# Fitting a nanobody to an ASCH domain

A site that mixes long charged side chains with exposed hydrophobic ones poses a chemical problem: a binder must cover the nonpolar surface without leaving polar groups buried and unpaired. Here that site belongs to an ASCH domain-containing protein from Actinomycetes, and the binder is a 115-residue nanobody.

Target sequence: MSARPTAMPVRAHEMGIYKRYFDLIATGRKTTEIRVNDASRKKIKEGSLIRFRCQGDEVLTRVTRVARYANFDEMFDHESVASVNPLATREEQVNNIRQIYPPEREALGVVAIGIQLVDPPRTI

Starting nanobody: QVQLQESGGGLVQAGGSLRLSCAASGSISSNYLMTWYRQAPGKQREWVATMSSSGRTLYASSVEGRFTLSRDNAKNTVYLQMNSLKPEDTAVYYCNLDQGFKDYWGQGTQVTVSS

The predicted pose of the binder on its target:
Amino acid sequence: MSARPTAMPVRAHEMGIYKRYFDLIATGRKTTEIRVNDASRKKIKEGSLIRFRCQGDEVLTRVTRVARYANFDEMFDHESVASVNPLATREEQVNNIRQIYPPEREALGVVAIGIQLVDPPRTI
Amino acid sequence: QVQLQESGGGLVQAGGSLRLSCAASGSISSNYLMTWYRQAPGKQREWVATMSSSGRTLYASSVEGRFTLSRDNAKNTVYLQMNSLKPEDTAVYYCNLDQGFKDYWGQGTQVTVSS
Repeated sequence: MSARPTAMPVRAHEMGIYKRYFDLIATGRKTTEIRVNDASRKKIKEGSLIRFRCQGDEVLTRVTRVARYANFDEMFDHESVASVNPLATREEQVNNIRQIYPPEREALGVVAIGIQLVDPPRTI
Repeated sequence: QVQLQESGGGLVQAGGSLRLSCAASGSISSNYLMTWYRQAPGKQREWVATMSSSGRTLYASSVEGRFTLSRDNAKNTVYLQMNSLKPEDTAVYYCNLDQGFKDYWGQGTQVTVSS
């Protein structure tokens, strides 16, 4: 291996994600990820890395912003609908996410995570 | 269970047109994405275009303005109209149906654009 200075492999939060959202992240079209604000999501802060995984593929992102809300309705009052999913209306997105999370999970609070793709290491 | 059947590939001269079809059968949710990918020999698979169940579309910059998605909901079929074809569009084109929990792939259809 080269003598390039090795930063320790940067620790990244690991997240599984459905293909519909993975492709949007990987192409730069989705810049906001949304989750229930459980204990592990409470550790995410600006500058953190998130590695999204889907079907053997992965993409690395850097957290640019973290905003927390009481529920998904409040979140979409403040967050760009298109930044979360440019292929769905607000109503469709709320319906989709509430099929994933039952009300008792949403009651924990929700988090909007601004993300930016990390360029792959350059090969000269 | 969903099954996808691609068709419409073939050989065409540069500047020509083709229309690809991706017909879906089985239990299709009301909230899906249909995506076309392509893969040329020796290259990584490339995202081409996506249509949501509500009819919203996104295109890769390399095809925007030349390729158009449309659909026939009665037939559960999404079409990719490819105009102004270039030799670099030569690839196997794959459709993918994403239903949130699970996605499905077609077998691929070859598109060859001769100069």

Every structure and effect described here is computed, and none is measured. Numbering is sequential along each chain, rather than by antibody convention, and residues belong to the nanobody unless assigned to the target. Each mutant is compared with the parent sequence, the best design up to that point.

## Across the binding face

At first pass, Y32L + L58F + G100R seems to hurt predicted binding badly. In the parent, Y32 and G100 only graze the target, whereas L58 in CDR2 rests against target R29, P86 and L87. The mutant has no reliable pose, and no single substitution can be blamed.

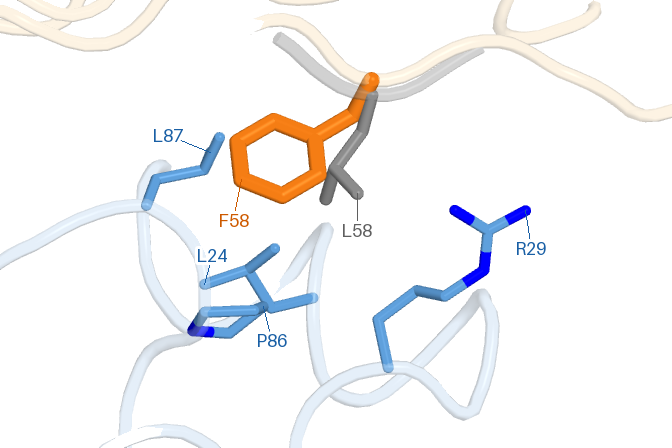
L58F overlaid on the parent's pose near target L24, R29, P86 and L87, with the old side chain gray, the new one orange and the target blue. Dashes in these pictures mark polar contacts in a single prediction; the text counts only contacts that most of the models share.

For D98Q, predicted affinity falls far below that of the parent sequence. D98 in CDR3 forms a salt bridge and backbone hydrogen bonds with target R20. Glutamine is longer and uncharged, and no convincing complex emerges.

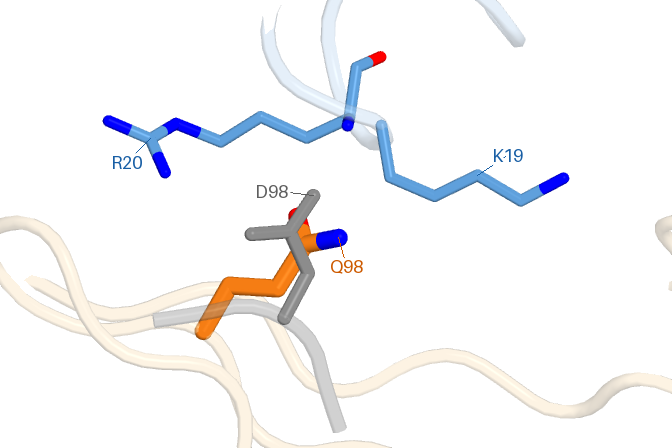
D98Q beside target K19 and R20.

Predicted binding with S52A + D98S holds, and the parent is kept. A52 loses serine's hydrogen bond to the backbone of target L87, and S98 hardly reaches target R20. New packing, of Y37 on target D23 and F101 on target I100, may compensate.

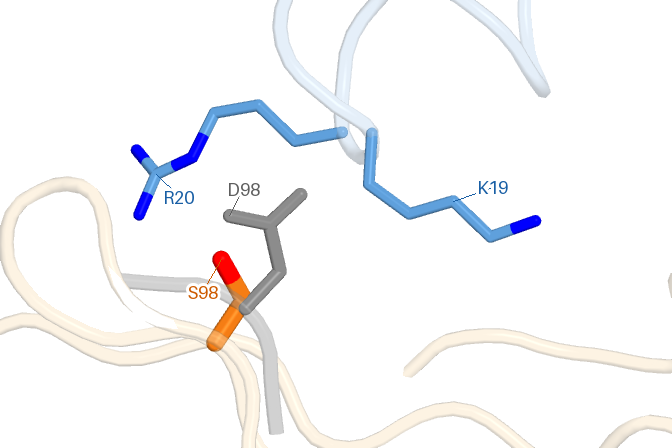
D98S beside target K19 and R20.

Owing to D103V, the modelled complex weakens greatly. D103 in CDR3 lies against target K19 and hydrogen-bonds to target Q55. Valine cannot make that bond and branches close to the backbone, but without a dependable pose the cause is uncertain.

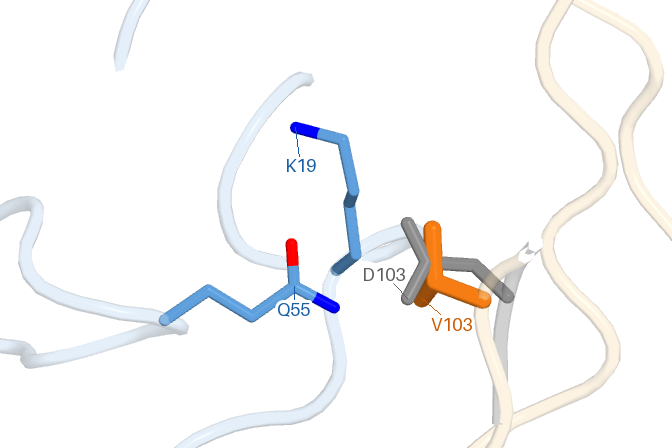
D103V overlaid on the parent's pose near target K19 and Q55.

## CDR3 and the target helices

In the presence of G100M + F101Y, predicted binding appears greatly enhanced. Glycine offered almost no contact, whereas the flexible methionine reaches target Y18, R20, N96 and I100. Y101 keeps the ring contact with target Y18, and adds a hydrogen bond to the backbone of target Q99. Either change could contribute, and both enter the parent sequence.

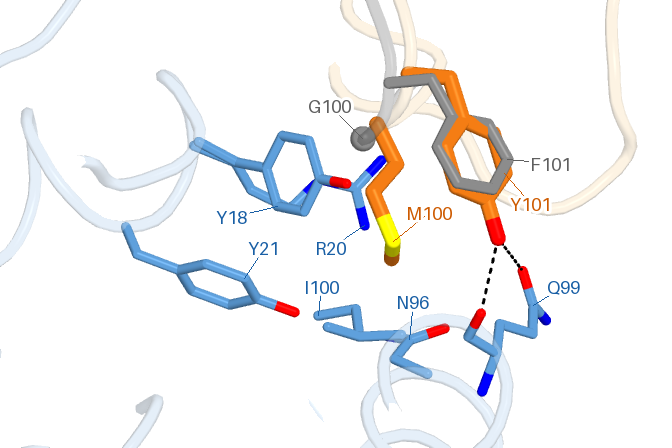
G100M + F101Y among target Y18, R20, Y21, N96, Q99 and I100.

The D103E mutant is expected to bind less avidly than this new parent. Glutamate packs on target K19 but gives up the hydrogen bond to target Q55, while M100 loses contact with target I100. Keeping the charge is apparently not enough.

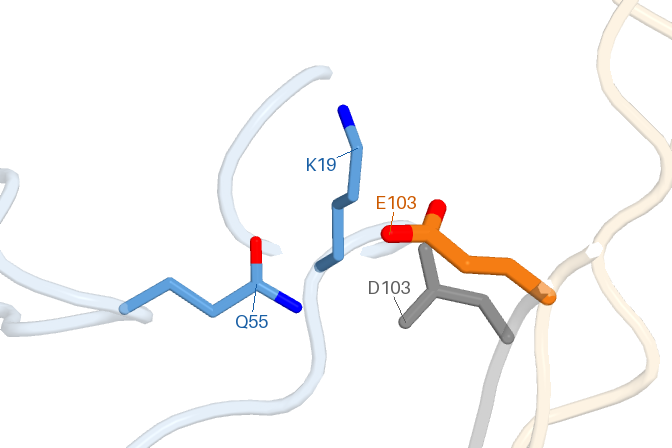
D103E beside target K19 and Q55.

A first look at D98E suggests a large loss of predicted binding. The salt bridge to target R20 survives, but the backbone hydrogen bonds at position 98 disappear, as do contacts made by N31, L33 and M100. The extra methylene probably disturbs the fit of the neighboring loops.

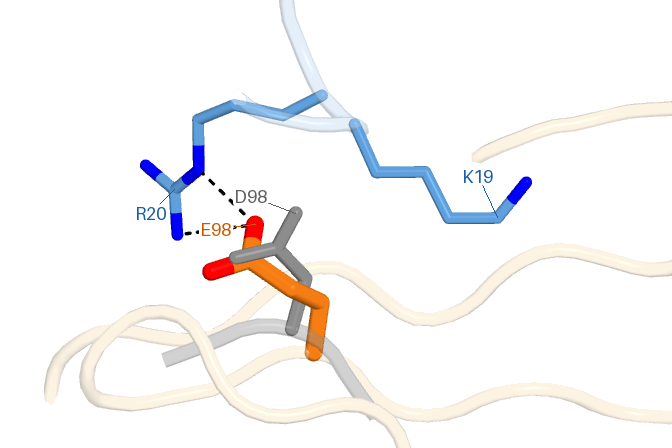
D98E beside target K19 and R20.

With D98S alone, predicted affinity is diminished. Serine again gives up the salt bridge, and M100 now comes away from target Y18 and R20. The earlier tolerance of serine may have depended on S52A or on the older CDR3. In both backgrounds, this short residue costs less than the longer replacement tried there.

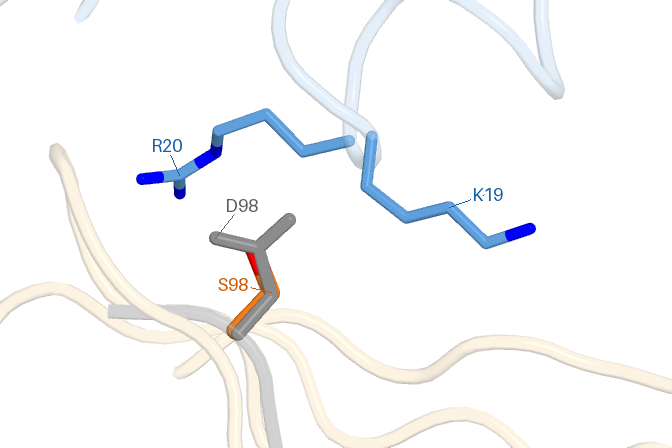
D98S beside target K19 and R20.

## CDR2 and the target loops

Predicted binding with L58R worsens sharply. Leucine sits against target R29 and L87, so arginine would bring a positive charge up to another arginine and a hydrophobic side chain. No trustworthy pose is found.

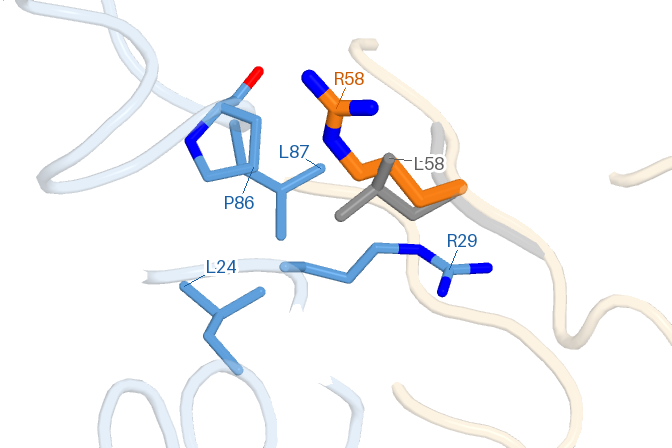
L58R overlaid on the parent's pose near target L24, R29, P86 and L87.

With L58A, the computed complex weakens severely. Alanine scarcely reaches target R29 and L87, and a hydrogen bond gained between S52 and the backbone of target L87 does not compensate. The position seems to need nonpolar bulk.

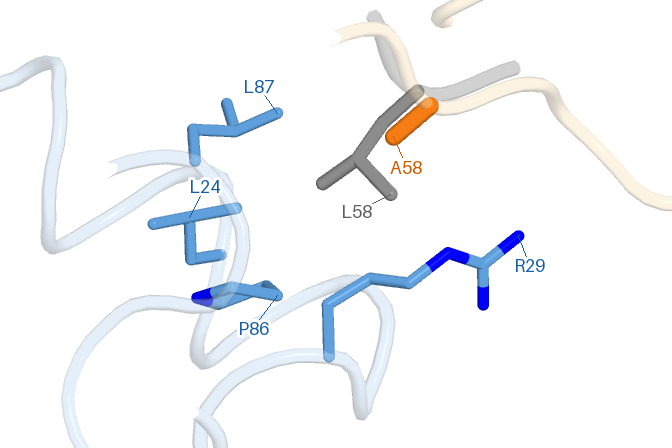
L58A near target L24, R29, P86 and L87.

When L58F is present alone, predicted binding appears greatly diminished. Leucine's packing on target R29 and L87 gives way to an unresolved pose. Since smaller and larger hydrophobic residues both fare poorly, shape probably matters as well as hydrophobicity.

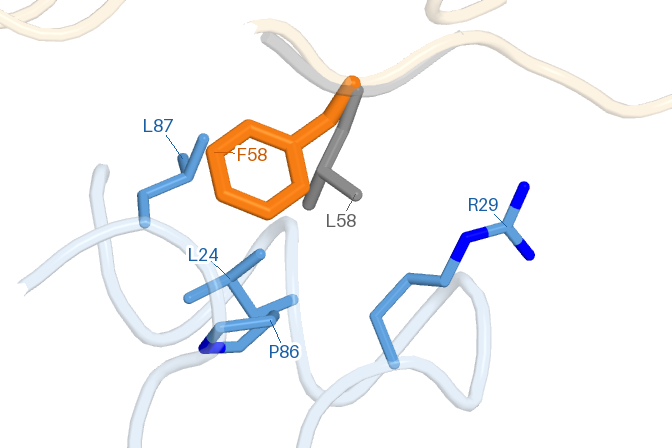
L58F overlaid on the parent's pose near target L24, R29, P86 and L87.

The R56Y mutant should, by prediction, bind less avidly than the parent. Tyrosine keeps contact with target L87 but trades target A88 for T89. Nearby, S52 and S54 gain hydrogen bonds to target L87 and E92, so the contacts do not readily explain the decline.

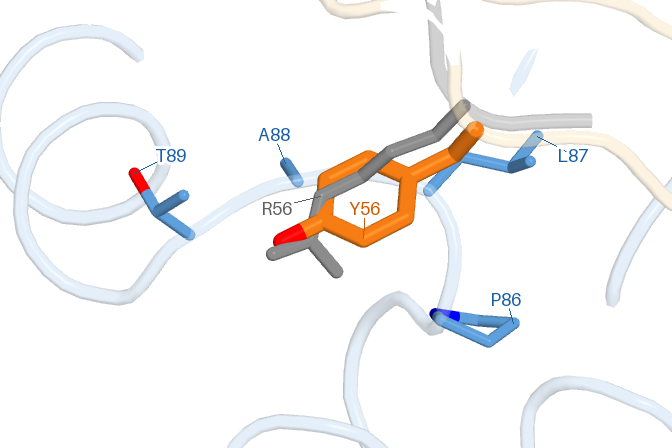
R56Y along target P86, L87, A88 and T89.

## Around target K19, R20 and L87

On first inspection, D103L seems to help predicted binding. Leucine trades the hydrogen bond to target Q55 for packing on target K19, whose stem is hydrocarbon. Y101 gains contact with target R20 and a hydrogen bond to target Y21, although N31, Y37 and D98 each lose a hydrogen bond. Leucine may suit the lysine stem better than the shorter valine, tested in an earlier parent, or the charged glutamate. D103L joins the parent sequence.

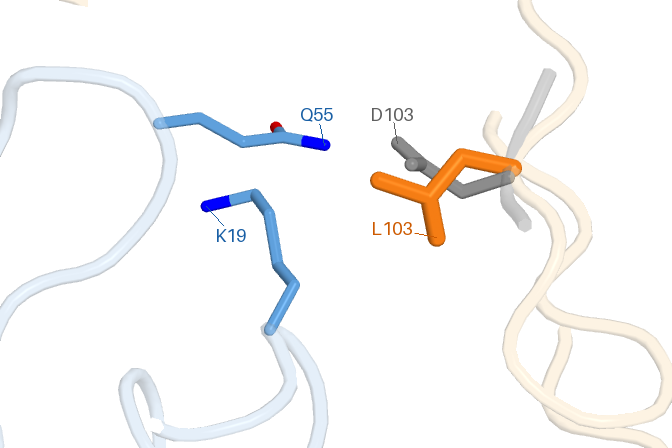
D103L beside target K19 and Q55.

For L33R + L58Q + D98N, predicted affinity drops steeply. The substitutions remove both leucines that pack on target L87, along with the charge that pairs with target R20. No credible pose remains, and their separate effects are unknown.

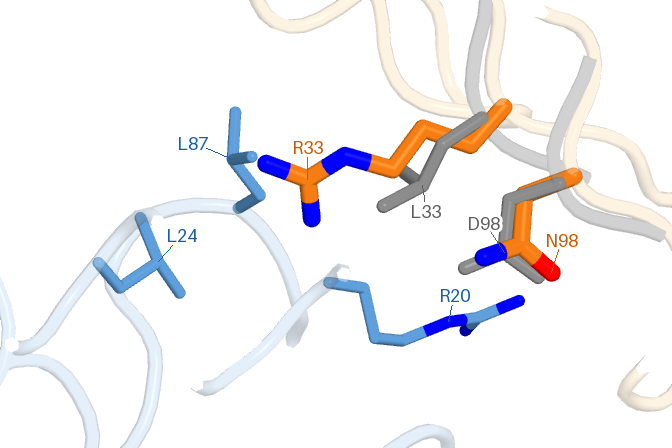
L33R and D98N overlaid on the parent's pose near target R20, L24 and L87.

Predicted binding with S54T stays about level. Both serine and threonine merely brush target E92, so the added methyl group seems to have little to act on. The parent keeps serine.

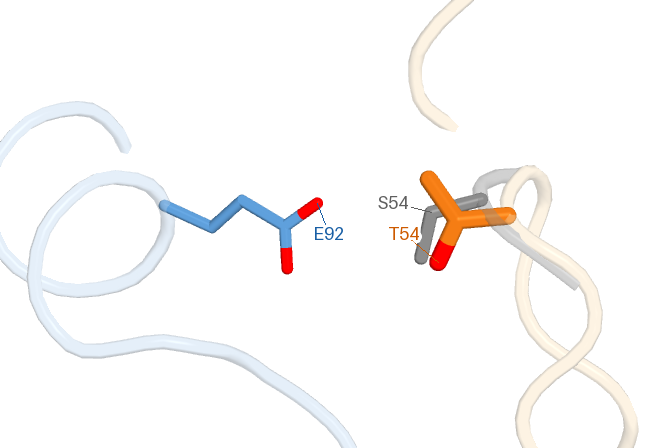
S54T beside target E92.

As a result of S52G + L103F, the modelled complex weakens. Position 52 remains marginal to target L87, and phenylalanine still packs on target K19. Despite new hydrogen bonds elsewhere, Y37 loses its hold on target D23 and Y101 leaves target R20. The larger ring may displace its neighbors, though glycine could also be responsible.

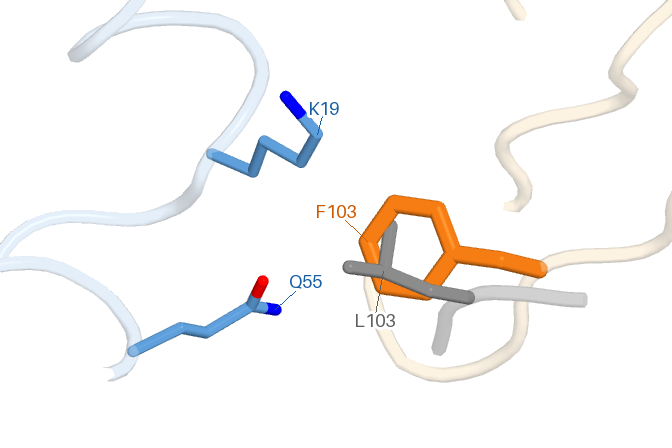
L103F beside target K19 and Q55.

In the presence of Y32N + L33Y + G55D, predicted binding appears enhanced. In CDR1, Y33 preserves leucine's packing on target R20 and L87 and adds a hydrogen bond to target N85. N32 only skims target R20 and D55 makes no lasting contact, while S52 and R56 engage target L87 to T89 more closely. Y33 is a plausible contributor but is not tested alone, and all three substitutions are carried forward.

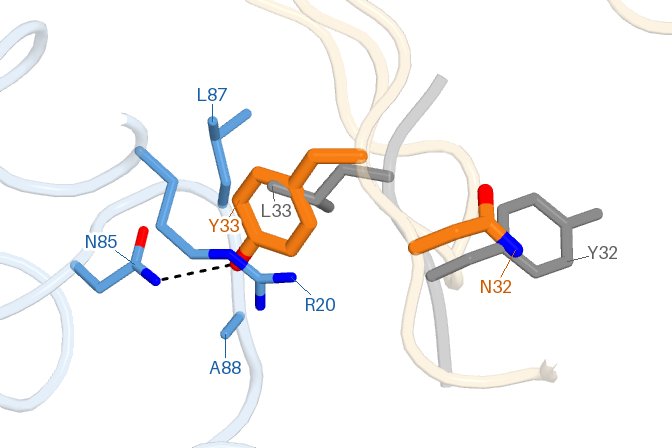
L33Y and Y32N near target R20, N85, L87 and A88.

The T57D + Y59G + Y101F mutant is expected to bind far less avidly than the parent. T57D places a charge near target L87, Y59G may loosen a backbone that hydrogen-bonds to target R29, and Y101F removes the hydroxyl suited to bonding with target Y21. With no reliable pose, these explanations cannot be separated.

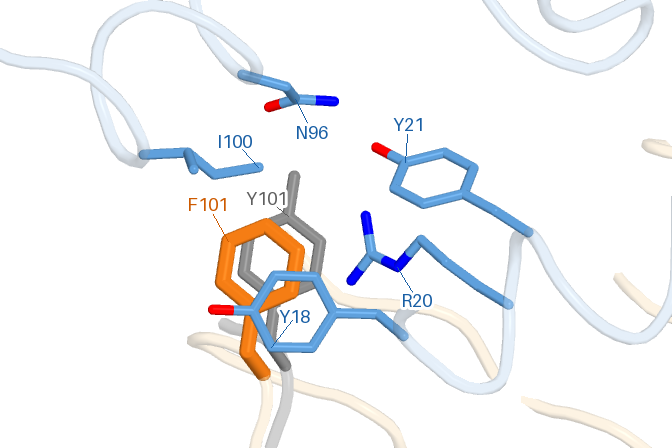
Y101F overlaid on the parent's pose near target Y18, R20, Y21, N96 and I100.

## What the site asks of a binder

The best design carries Y32N + L33Y + G55D + G100M + F101Y + D103L. Its modelled interface is well defined, and its predicted binding is far better than that of the starting nanobody.

Final nanobody: QVQLQESGGGLVQAGGSLRLSCAASGSISSNNYMTWYRQAPGKQREWVATMSSSDRTLYASSVEGRFTLSRDNAKNTVYLQMNSLKPEDTAVYYCNLDQMYKLYWGQGTQVTVSS

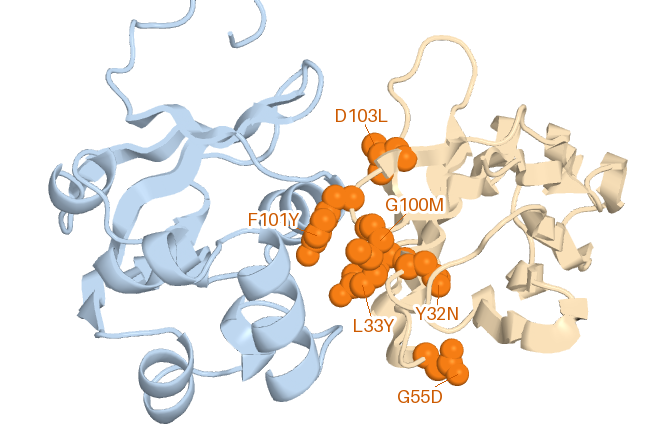
The final complex, with the target pale blue, the nanobody pale orange and the substituted side chains as orange spheres.

The predictions favor a binder that grips both target R20 and the loop around target L87. Position 98 does best with aspartate, which combines charge with short reach, and position 58 with leucine. Arginine is preferred to tyrosine at 56, and leucine suits position 103, against target K19.

The favored combinations also place tyrosines at 33 and 101, where they pack and hydrogen-bond at once. Methionine at 100 arrives with the largest predicted gain, but is not among the principal contacts of the final model. Framework residues Y37 and W47, never varied, cover target K19, D23, T27 and R29.

The predictions argue against lengthening residue 98, shrinking, enlarging or charging residue 58, and placing valine or glutamate at 103. At this site, keeping the right charge or hydrophobicity appears insufficient unless the side chain also has the right length and shape.